# Shaping a minibinder against a bacterial oxidoreductase

Our target is a bacterial SDR family NAD(P)-dependent oxidoreductase: MELVREVFDTNALGVITVTNAVLPLLRRSPAARIVNLSSHAASLAMTAEADGPLSGLPSVAYSPAKTALNALTLQYANELRKENILVNAAAPGYVDTDINGHSGFLTPAQGAAVVVRLATLGEGGPTGGFFSEDGPLPW

We start from this 87-residue minibinder: MRRRFRLIIAIGDDVIVLDADDDDDDDDDEDELFEEAERLLRERDGEPVRFEIFADDDGIVFLGDIELDAELLIAILRQIRERRRRR

Folding the sequences together gives this model.
Amino acid sequence: MELVREVFDTNALGVITVTNAVLPLLRRSPAARIVNLSSHAASLAMTAEADGPLSGLPSVAYSPAKTALNALTLQYANELRKENILVNAAAPGYVDTDINGHSGFLTPAQGAAVVVRLATLGEGGPTGGFFSEDGPLPW
Amino acid sequence: MRRRFRLIIAIGDDVIVLDADDDDDDDDDEDELFEEAERLLRERDGEPVRFEIFADDDGIVFLGDIELDAELLIAILRQIRERRRRR
Repeated sequence: MELVREVFDTNALGVITVTNAVLPLLRRSPAARIVNLSSHAASLAMTAEADGPLSGLPSVAYSPAKTALNALTLQYANELRKENILVNAAAPGYVDTDINGHSGFLTPAQGAAVVVRLATLGEGGPTGGFFSEDGPLPW
Repeated sequence: MRRRFRLIIAIGDDVIVLDADDDDDDDDDEDELFEEAERLLRERDGEPVRFEIFADDDGIVFLGDIELDAELLIAILRQIRERRRRR
């Protein structure tokens, strides 16, 4: 239970705390962007697919915590839309890093690309969306 | 109006603020800021982190990962640095 609590604290509650703390700084910008680091594992639609890529990878902590992060993304997007602050969730994919022993499918540069694109959106860019490098993901 | 660039990195309970002052119009200050950020991320690789980057003229913020994935975050920083150089 303590591990599950820590995962939720970091990915959901911590996001609330940090977002609220930095909002005064973001409101000084004419074009602030928030990008929440999520995962394909956060997708309820993909998780529910009977023979999908997530069907054999159950998680009661990580995946639900990232789903909660997606919910927060939508709530902040709705709250902040009138202030021209765009809020989106990015799934960088399973990136090949030292933390996962280089078992990932993407280079760090490939995983970074979607994050940077959402962080540098021009006017009229999406808000309240969930994206991978390949495009929109189902919630 | 001059644009201020700031990186804010939250690792565990620590918040690290890296500022570049463009009042003296010295591009080396921003390059040193990015190099320092990459060093700090490598030193703390694998730590619990809520990662943030704030750039004043763009207002960029990245929030939340369970563990600091330094290679991914450094790749993000390098791509942001490249976009700023094209300005």

Let's look at the site. The binder's fourth strand pairs with the target's strand at R33, V35 and L37. On one side lies a hydrophobic target helix carrying V18, V22, L25 and L26. On the other, the binder's second helix follows the target from P108 to T120.

Every structure and outcome here is computed, and none has been confirmed by experiment. Each design is made from the running best and compared with it.

## Design 1: I60T and L72Y

Binder strand residue I60 touches target A119, while helix residue L72 sits against target P92, G111 and A112. Predicted affinity decreases. The binder cannot be placed reliably, so contacts offer no explanation.

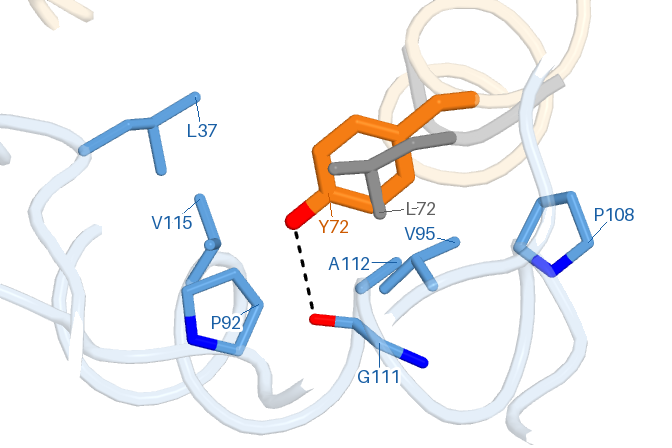
L72Y near target P92, G111 and A112, with the old side chain gray, the new one orange and target residues blue. Only one of the repeated predictions is pictured each time, with dashes for its possible hydrogen bonds; the discussion ignores those that don't recur across predictions.

## Design 2: R50K and A75L

R50, on the binder's third strand, meets target V18, and helix residue A75 meets target P108. Together the substitutions are expected to hurt. Again no dependable pose emerges, and we cannot single out either one.

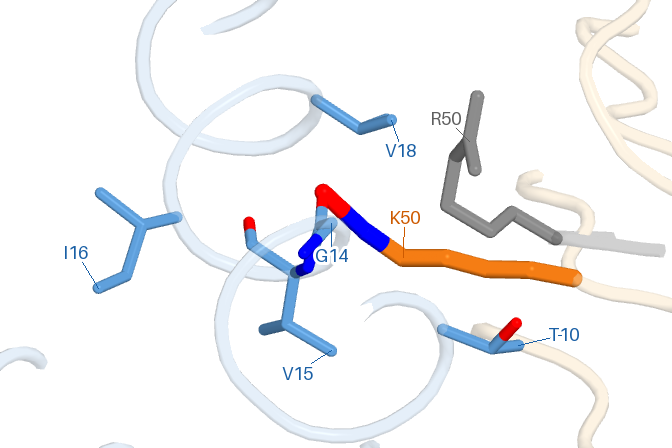
R50K near target T10, V15 and V18.

## Design 3: L72F

Now we change only the leucine facing target P92, G111 and A112. Predicted affinity holds steady, and we keep leucine. Phenylalanine also reaches target V95 and P108, suggesting there is room for a ring but little reward.

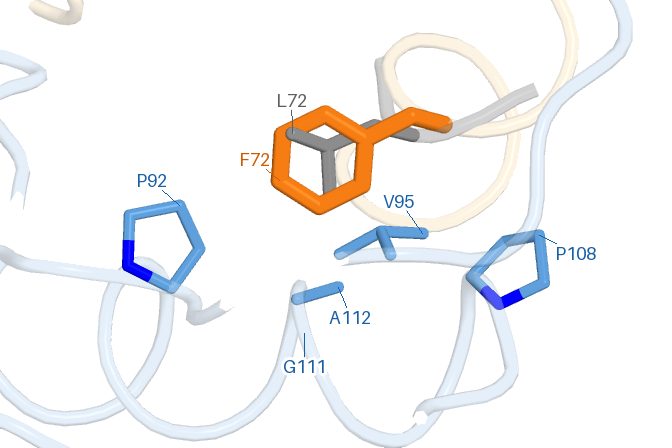
L72F among target P92, V95, P108 and A112.

## Design 4: R6K and L63M

Binder R6, on the first strand, grazes target L25. Binder L63 touches target V18 and pairs with V35 and L37. The prediction hardly moves, so the start remains the running best. Lysine makes no lasting contact, while methionine keeps the pairing and adds target T19 and N36.

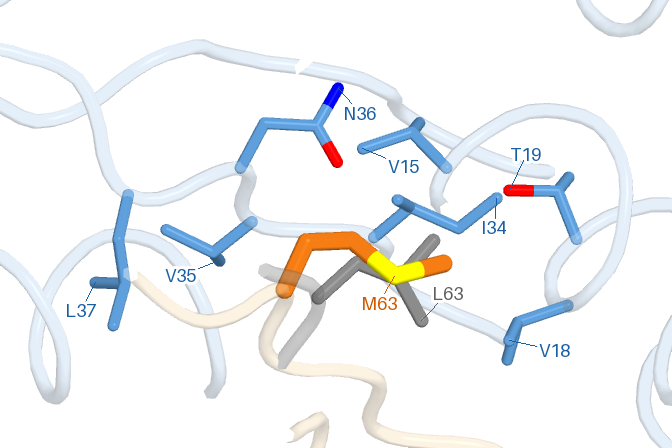
L63M beside target V18, T19 and N36.

## Design 5: G64Q and D69N

Binder G64, on the pairing strand, only brushes target L37, and loop residue D69 rests on target T97 and I99. This design is predicted to bind better and becomes the running best.

Q64 touches target V15, hydrogen-bonds to T19 and N36, and takes over backbone pairing with V35 and L37. Binder N69 has no steady partner. Notice that the strand slips by one residue: binder I60 and F62 now face the target helix carrying L26, and binder V61 faces target A119. Glutamine plausibly anchors this register, though its effect is not isolated.

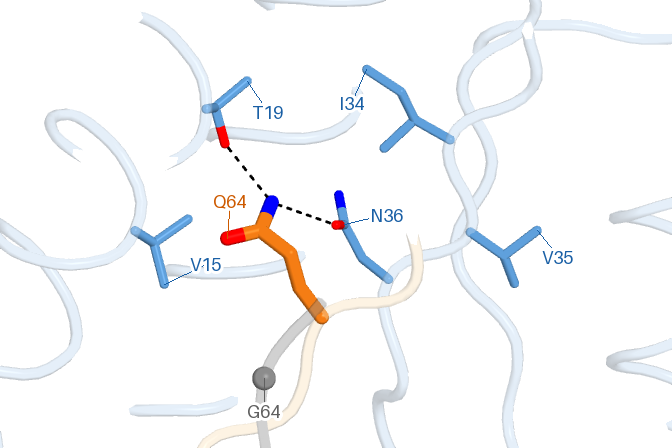
G64Q with target V15, T19 and N36.

## Design 6: I66V

Binder loop residue I66 lies against target N11 and K66. Trimming it leaves predicted affinity about level, and isoleucine stays. Valine meets target T10 instead, so this loop seems to tolerate a smaller hydrophobic residue.

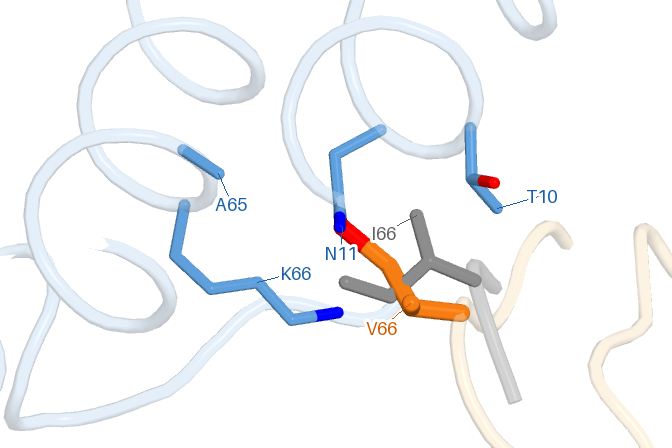
I66V near target T10, N11 and K66.

## Design 7: I60E and A75W

Binder I60 now nestles against target L25, L26 and S29, and binder A75 against target P108. Predicted affinity decreases sharply, with no trustworthy pose. A charge beside leucines could be responsible, as could a bulky ring in alanine's place.

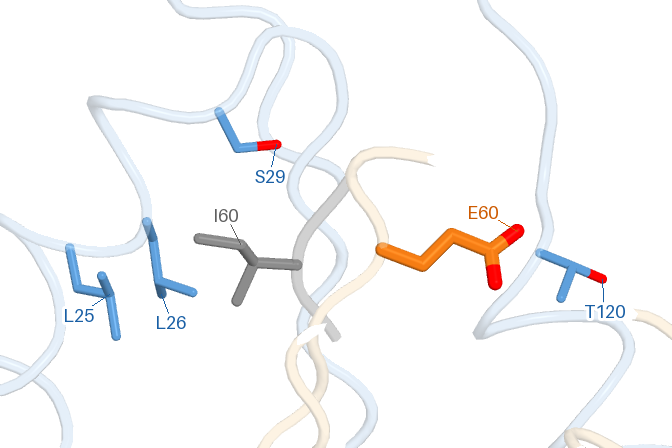
I60E laid onto the earlier design's pose, near target L25, L26 and S29.

## Design 8: F62L and D65G

Binder F62 sits among target V18, V22, L26 and I34, and loop residue D65 touches target L37. The pair is predicted to be roughly neutral and is set aside. Leucine loses target L26 and glycine scarcely reaches L37, perhaps offset by new contacts from the binder's third strand.

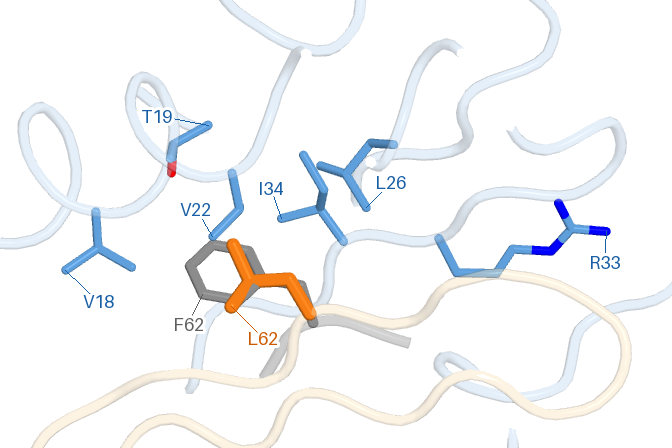
F62L among target V18, V22, L26 and I34.

## Design 9: G59A and R83H

Binder strand residue G59 skims target S29 and A31, while helix residue R83 lies along target V116 and hydrogen-bonds to T120. The result is predicted to bind worse. Alanine grazes target R33 and A119, and histidine keeps only a contact with T120. Losing arginine's reach and hydrogen bond may contribute.

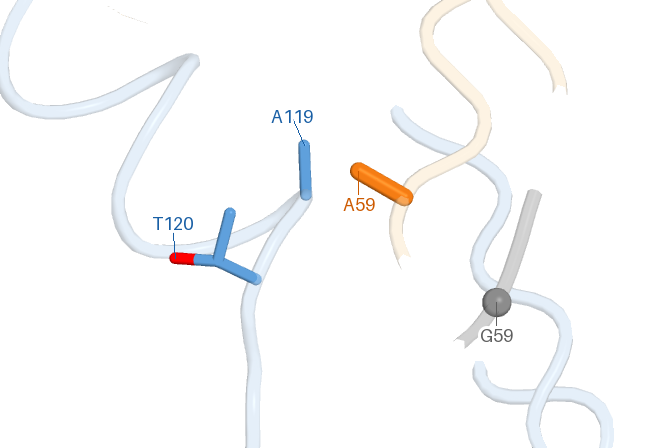
G59A near target A119 and T120, with the old binder laid onto the new pose.

## Design 10: I80D

I80, in the binder's second helix, makes only light contact with target V116. Aspartate here is predicted to destabilize the complex. Its placement is uncertain, but a short, charged side chain probably suits neither the helix nor the neighboring valine.

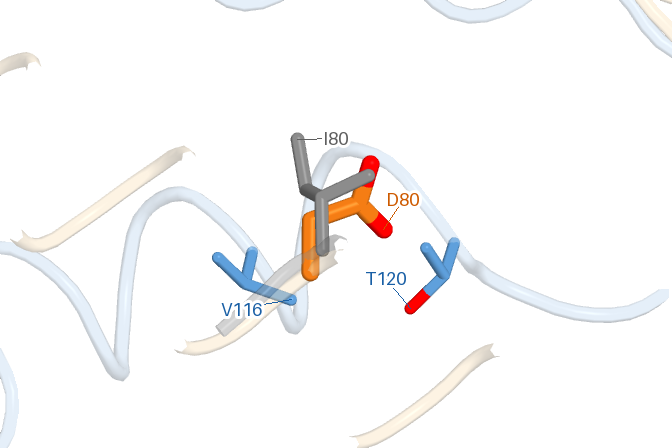
I80D beside target V116 and T120.

## Design 11: I53W and V61E

On the binder's strands, I53 contacts target V22 and L25, and V61 contacts target A119. These substitutions are expected to hurt. Tryptophan leaves its patch and just brushes target A119, while glutamate skims R33, A119 and T120. Lost hydrophobic packing at either position could explain it.

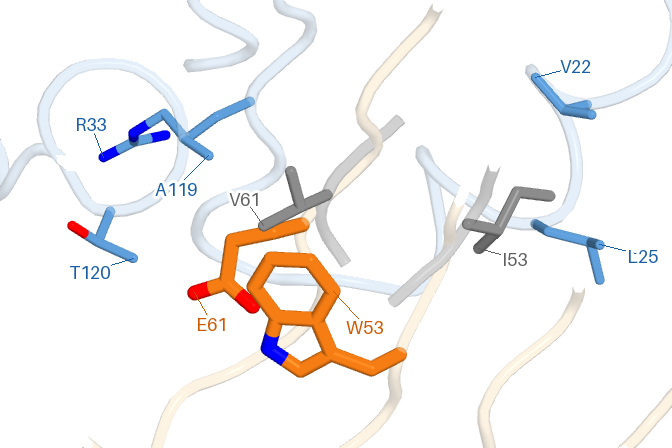
V61E and I53W with target V22, L25, R33 and A119.

## Design 12: I60T and F62L

We return to binder I60, against target L25, L26 and S29, and binder F62, among target V18, V22, L26 and I34. Predicted affinity increases greatly, giving us a new running best.

Threonine keeps both target leucines, adds a hydrogen bond to S29 and extends backbone pairing to A31. Leucine retains phenylalanine's partners, and binder N69 now touches target T97. Both substitutions appeared earlier in other pairs without a gain, so the benefit may depend on their combination or on the shifted strand.

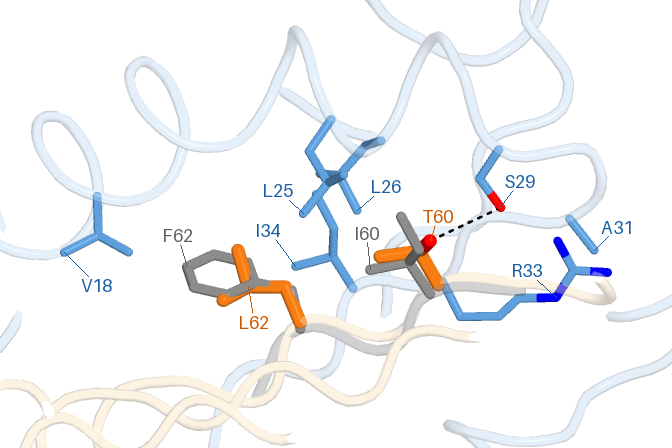
F62L and I60T with target V18, L26, S29 and I34.

## Design 13: F51I and E71R

Binder strand residue F51 leans on target V18, and helix residue E71 on target P108. This design is predicted to bind worse. Both new residues keep those partners, so the contacts leave the loss unexplained.

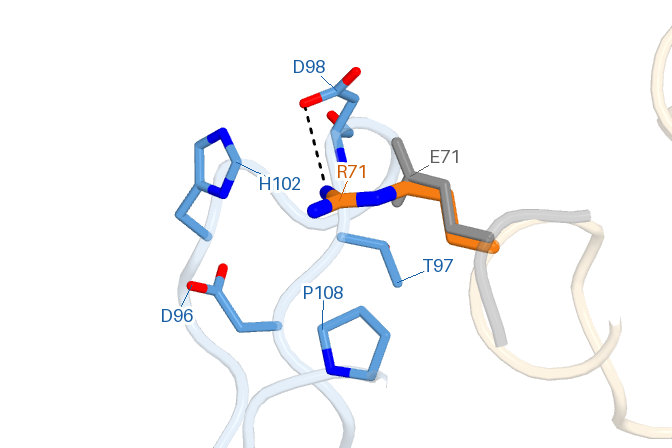
E71R near target D96, D98 and P108.

## Design 14: L62E

Binder L62 occupies the hydrophobic patch of target V18, V22, L26 and I34. Glutamate is predicted to destabilize the complex severely. The backbone still pairs with target R33 and V35, but the side-chain packing disappears, presumably because a carboxylate fits so poorly among nonpolar groups.

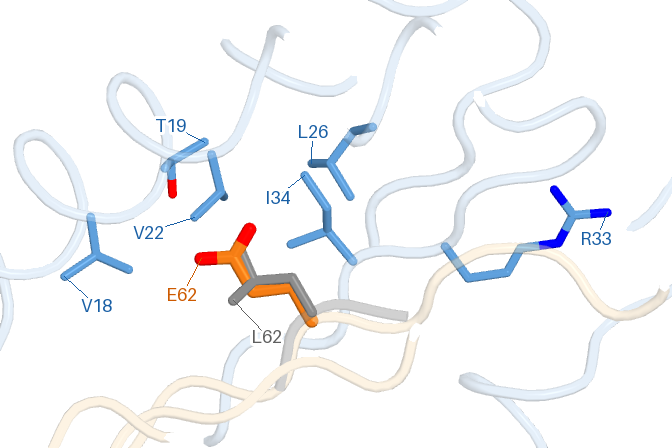
L62E among target V18, V22, L26 and I34.

## Design 15: D57M

D57, in the loop before the binder's pairing strand, only grazes target P30. Predicted affinity decreases steeply. Methionine finds no steady partner, and small contact shifts elsewhere hardly explain the drop. Aspartate may support the turn that positions the strand.

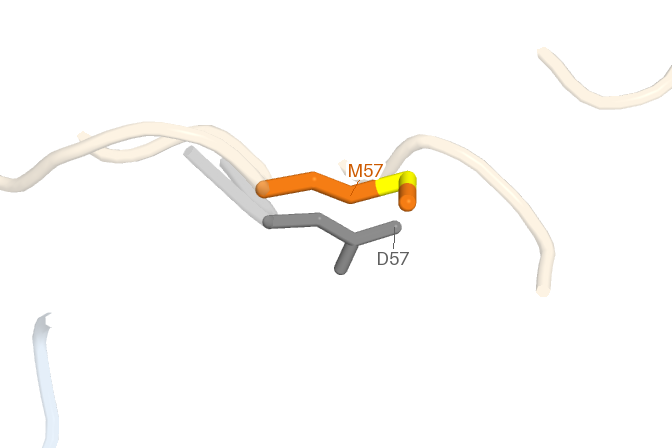
D57M, with no target residue close enough to draw.

## Design 16: E71D

Here we shorten the binder glutamate that touches target P108. The substitution is expected to help, and it joins the running best. Aspartate keeps the same partner and charge, so the contacts do not reveal why.

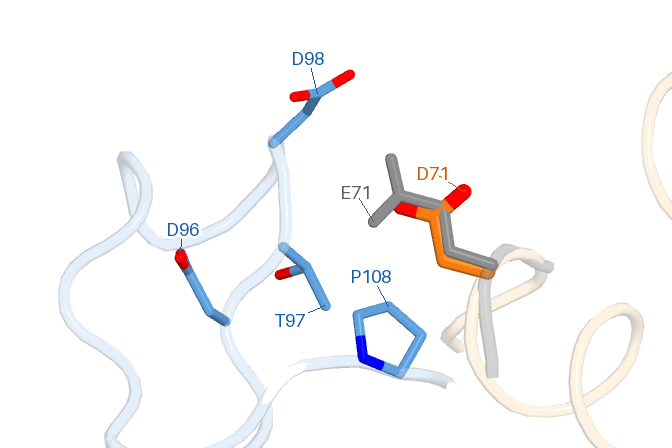
E71D near target D96, T97, D98 and P108.

## Design 17: I66D and L72Y

Binder I66 now touches target T10, while binder L72 still faces target P92, G111 and A112. Predicted affinity decreases. Yet aspartate hydrogen-bonds to target N11 and forms a salt bridge with K66, and tyrosine adds target V95, P108 and a hydrogen bond to the G111 backbone. Stripping water from these polar groups may cost more than they return, and binder V61 and Q79 also lose contacts.

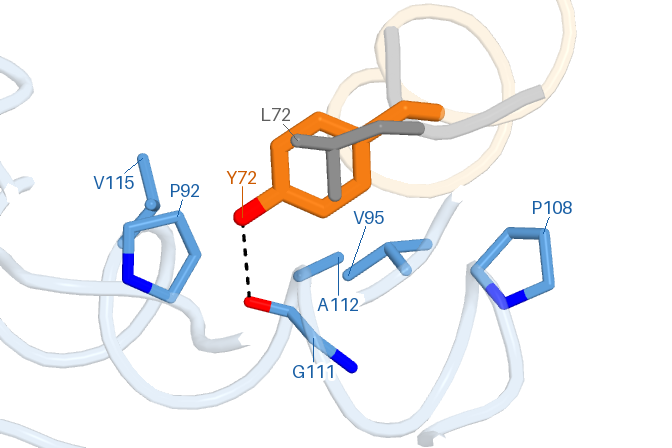
L72Y among target P92, V95, P108 and G111.

## Design 18: D65E and I76S

Binder D65 touches target L37 and forms a salt bridge with K66, while helix residue I76 covers target A112 and V115. The pair is predicted to bind far worse. Glutamate loses the bridge, serine hardly reaches the target helix, and binder Q64 leaves target V18. Any of these losses could matter.

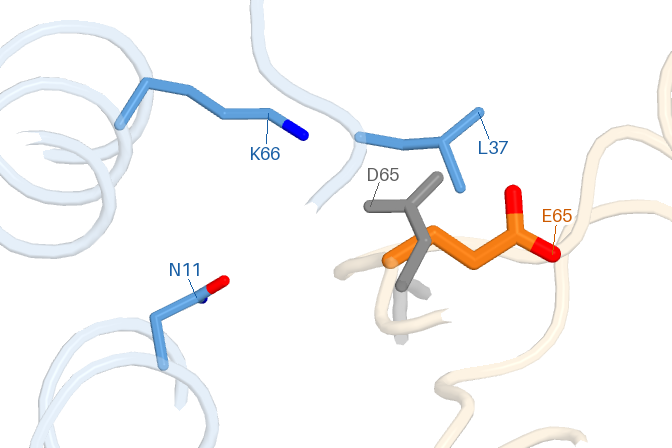
D65E near target N11, L37 and K66.

## The design with I60T, F62L, G64Q, D69N and E71D

Design 16 is the best overall and is predicted to bind far better than the start: MRRRFRLIIAIGDDVIVLDADDDDDDDDDEDELFEEAERLLRERDGEPVRFEIFADDDGTVLLQDIELNADLLIAILRQIRERRRRR

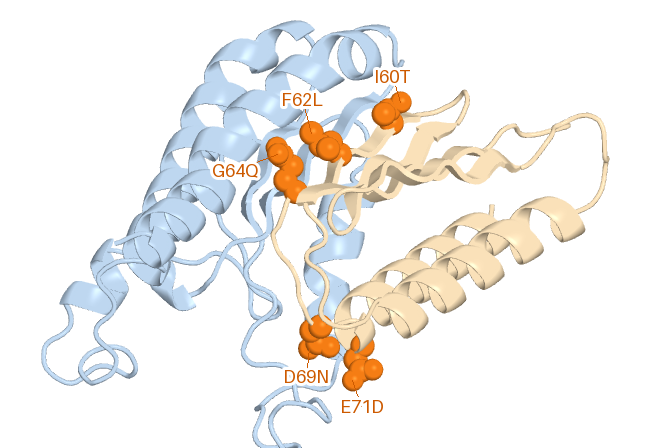
The final complex, with the target pale blue, the binder pale orange and side chains changed from the start as orange spheres.

So what does this target want? The predictions favor a binder strand paired along target A31 to L37. It carries threonine at 60 to bond with target S29, a hydrophobic residue at 62, and glutamine at 64 to reach target T19 and N36, although those gains came in pairs.

Around that strand, they favor hydrophobic binder residues at 51, 53, 61 and 63, and along the helix at 72, 76 and 80. The best design also has aspartate at 57, 65 and 71, a small residue at 75, and arginine at 83.

They argue against acidic residues at binder positions 62 and 80 and methionine at 57. Less certainly, they disfavor acids at 60 and 61, tryptophan at 53 or 75, tyrosine at 72 and serine at 76. Extra contacts alone do not ensure a higher predicted affinity.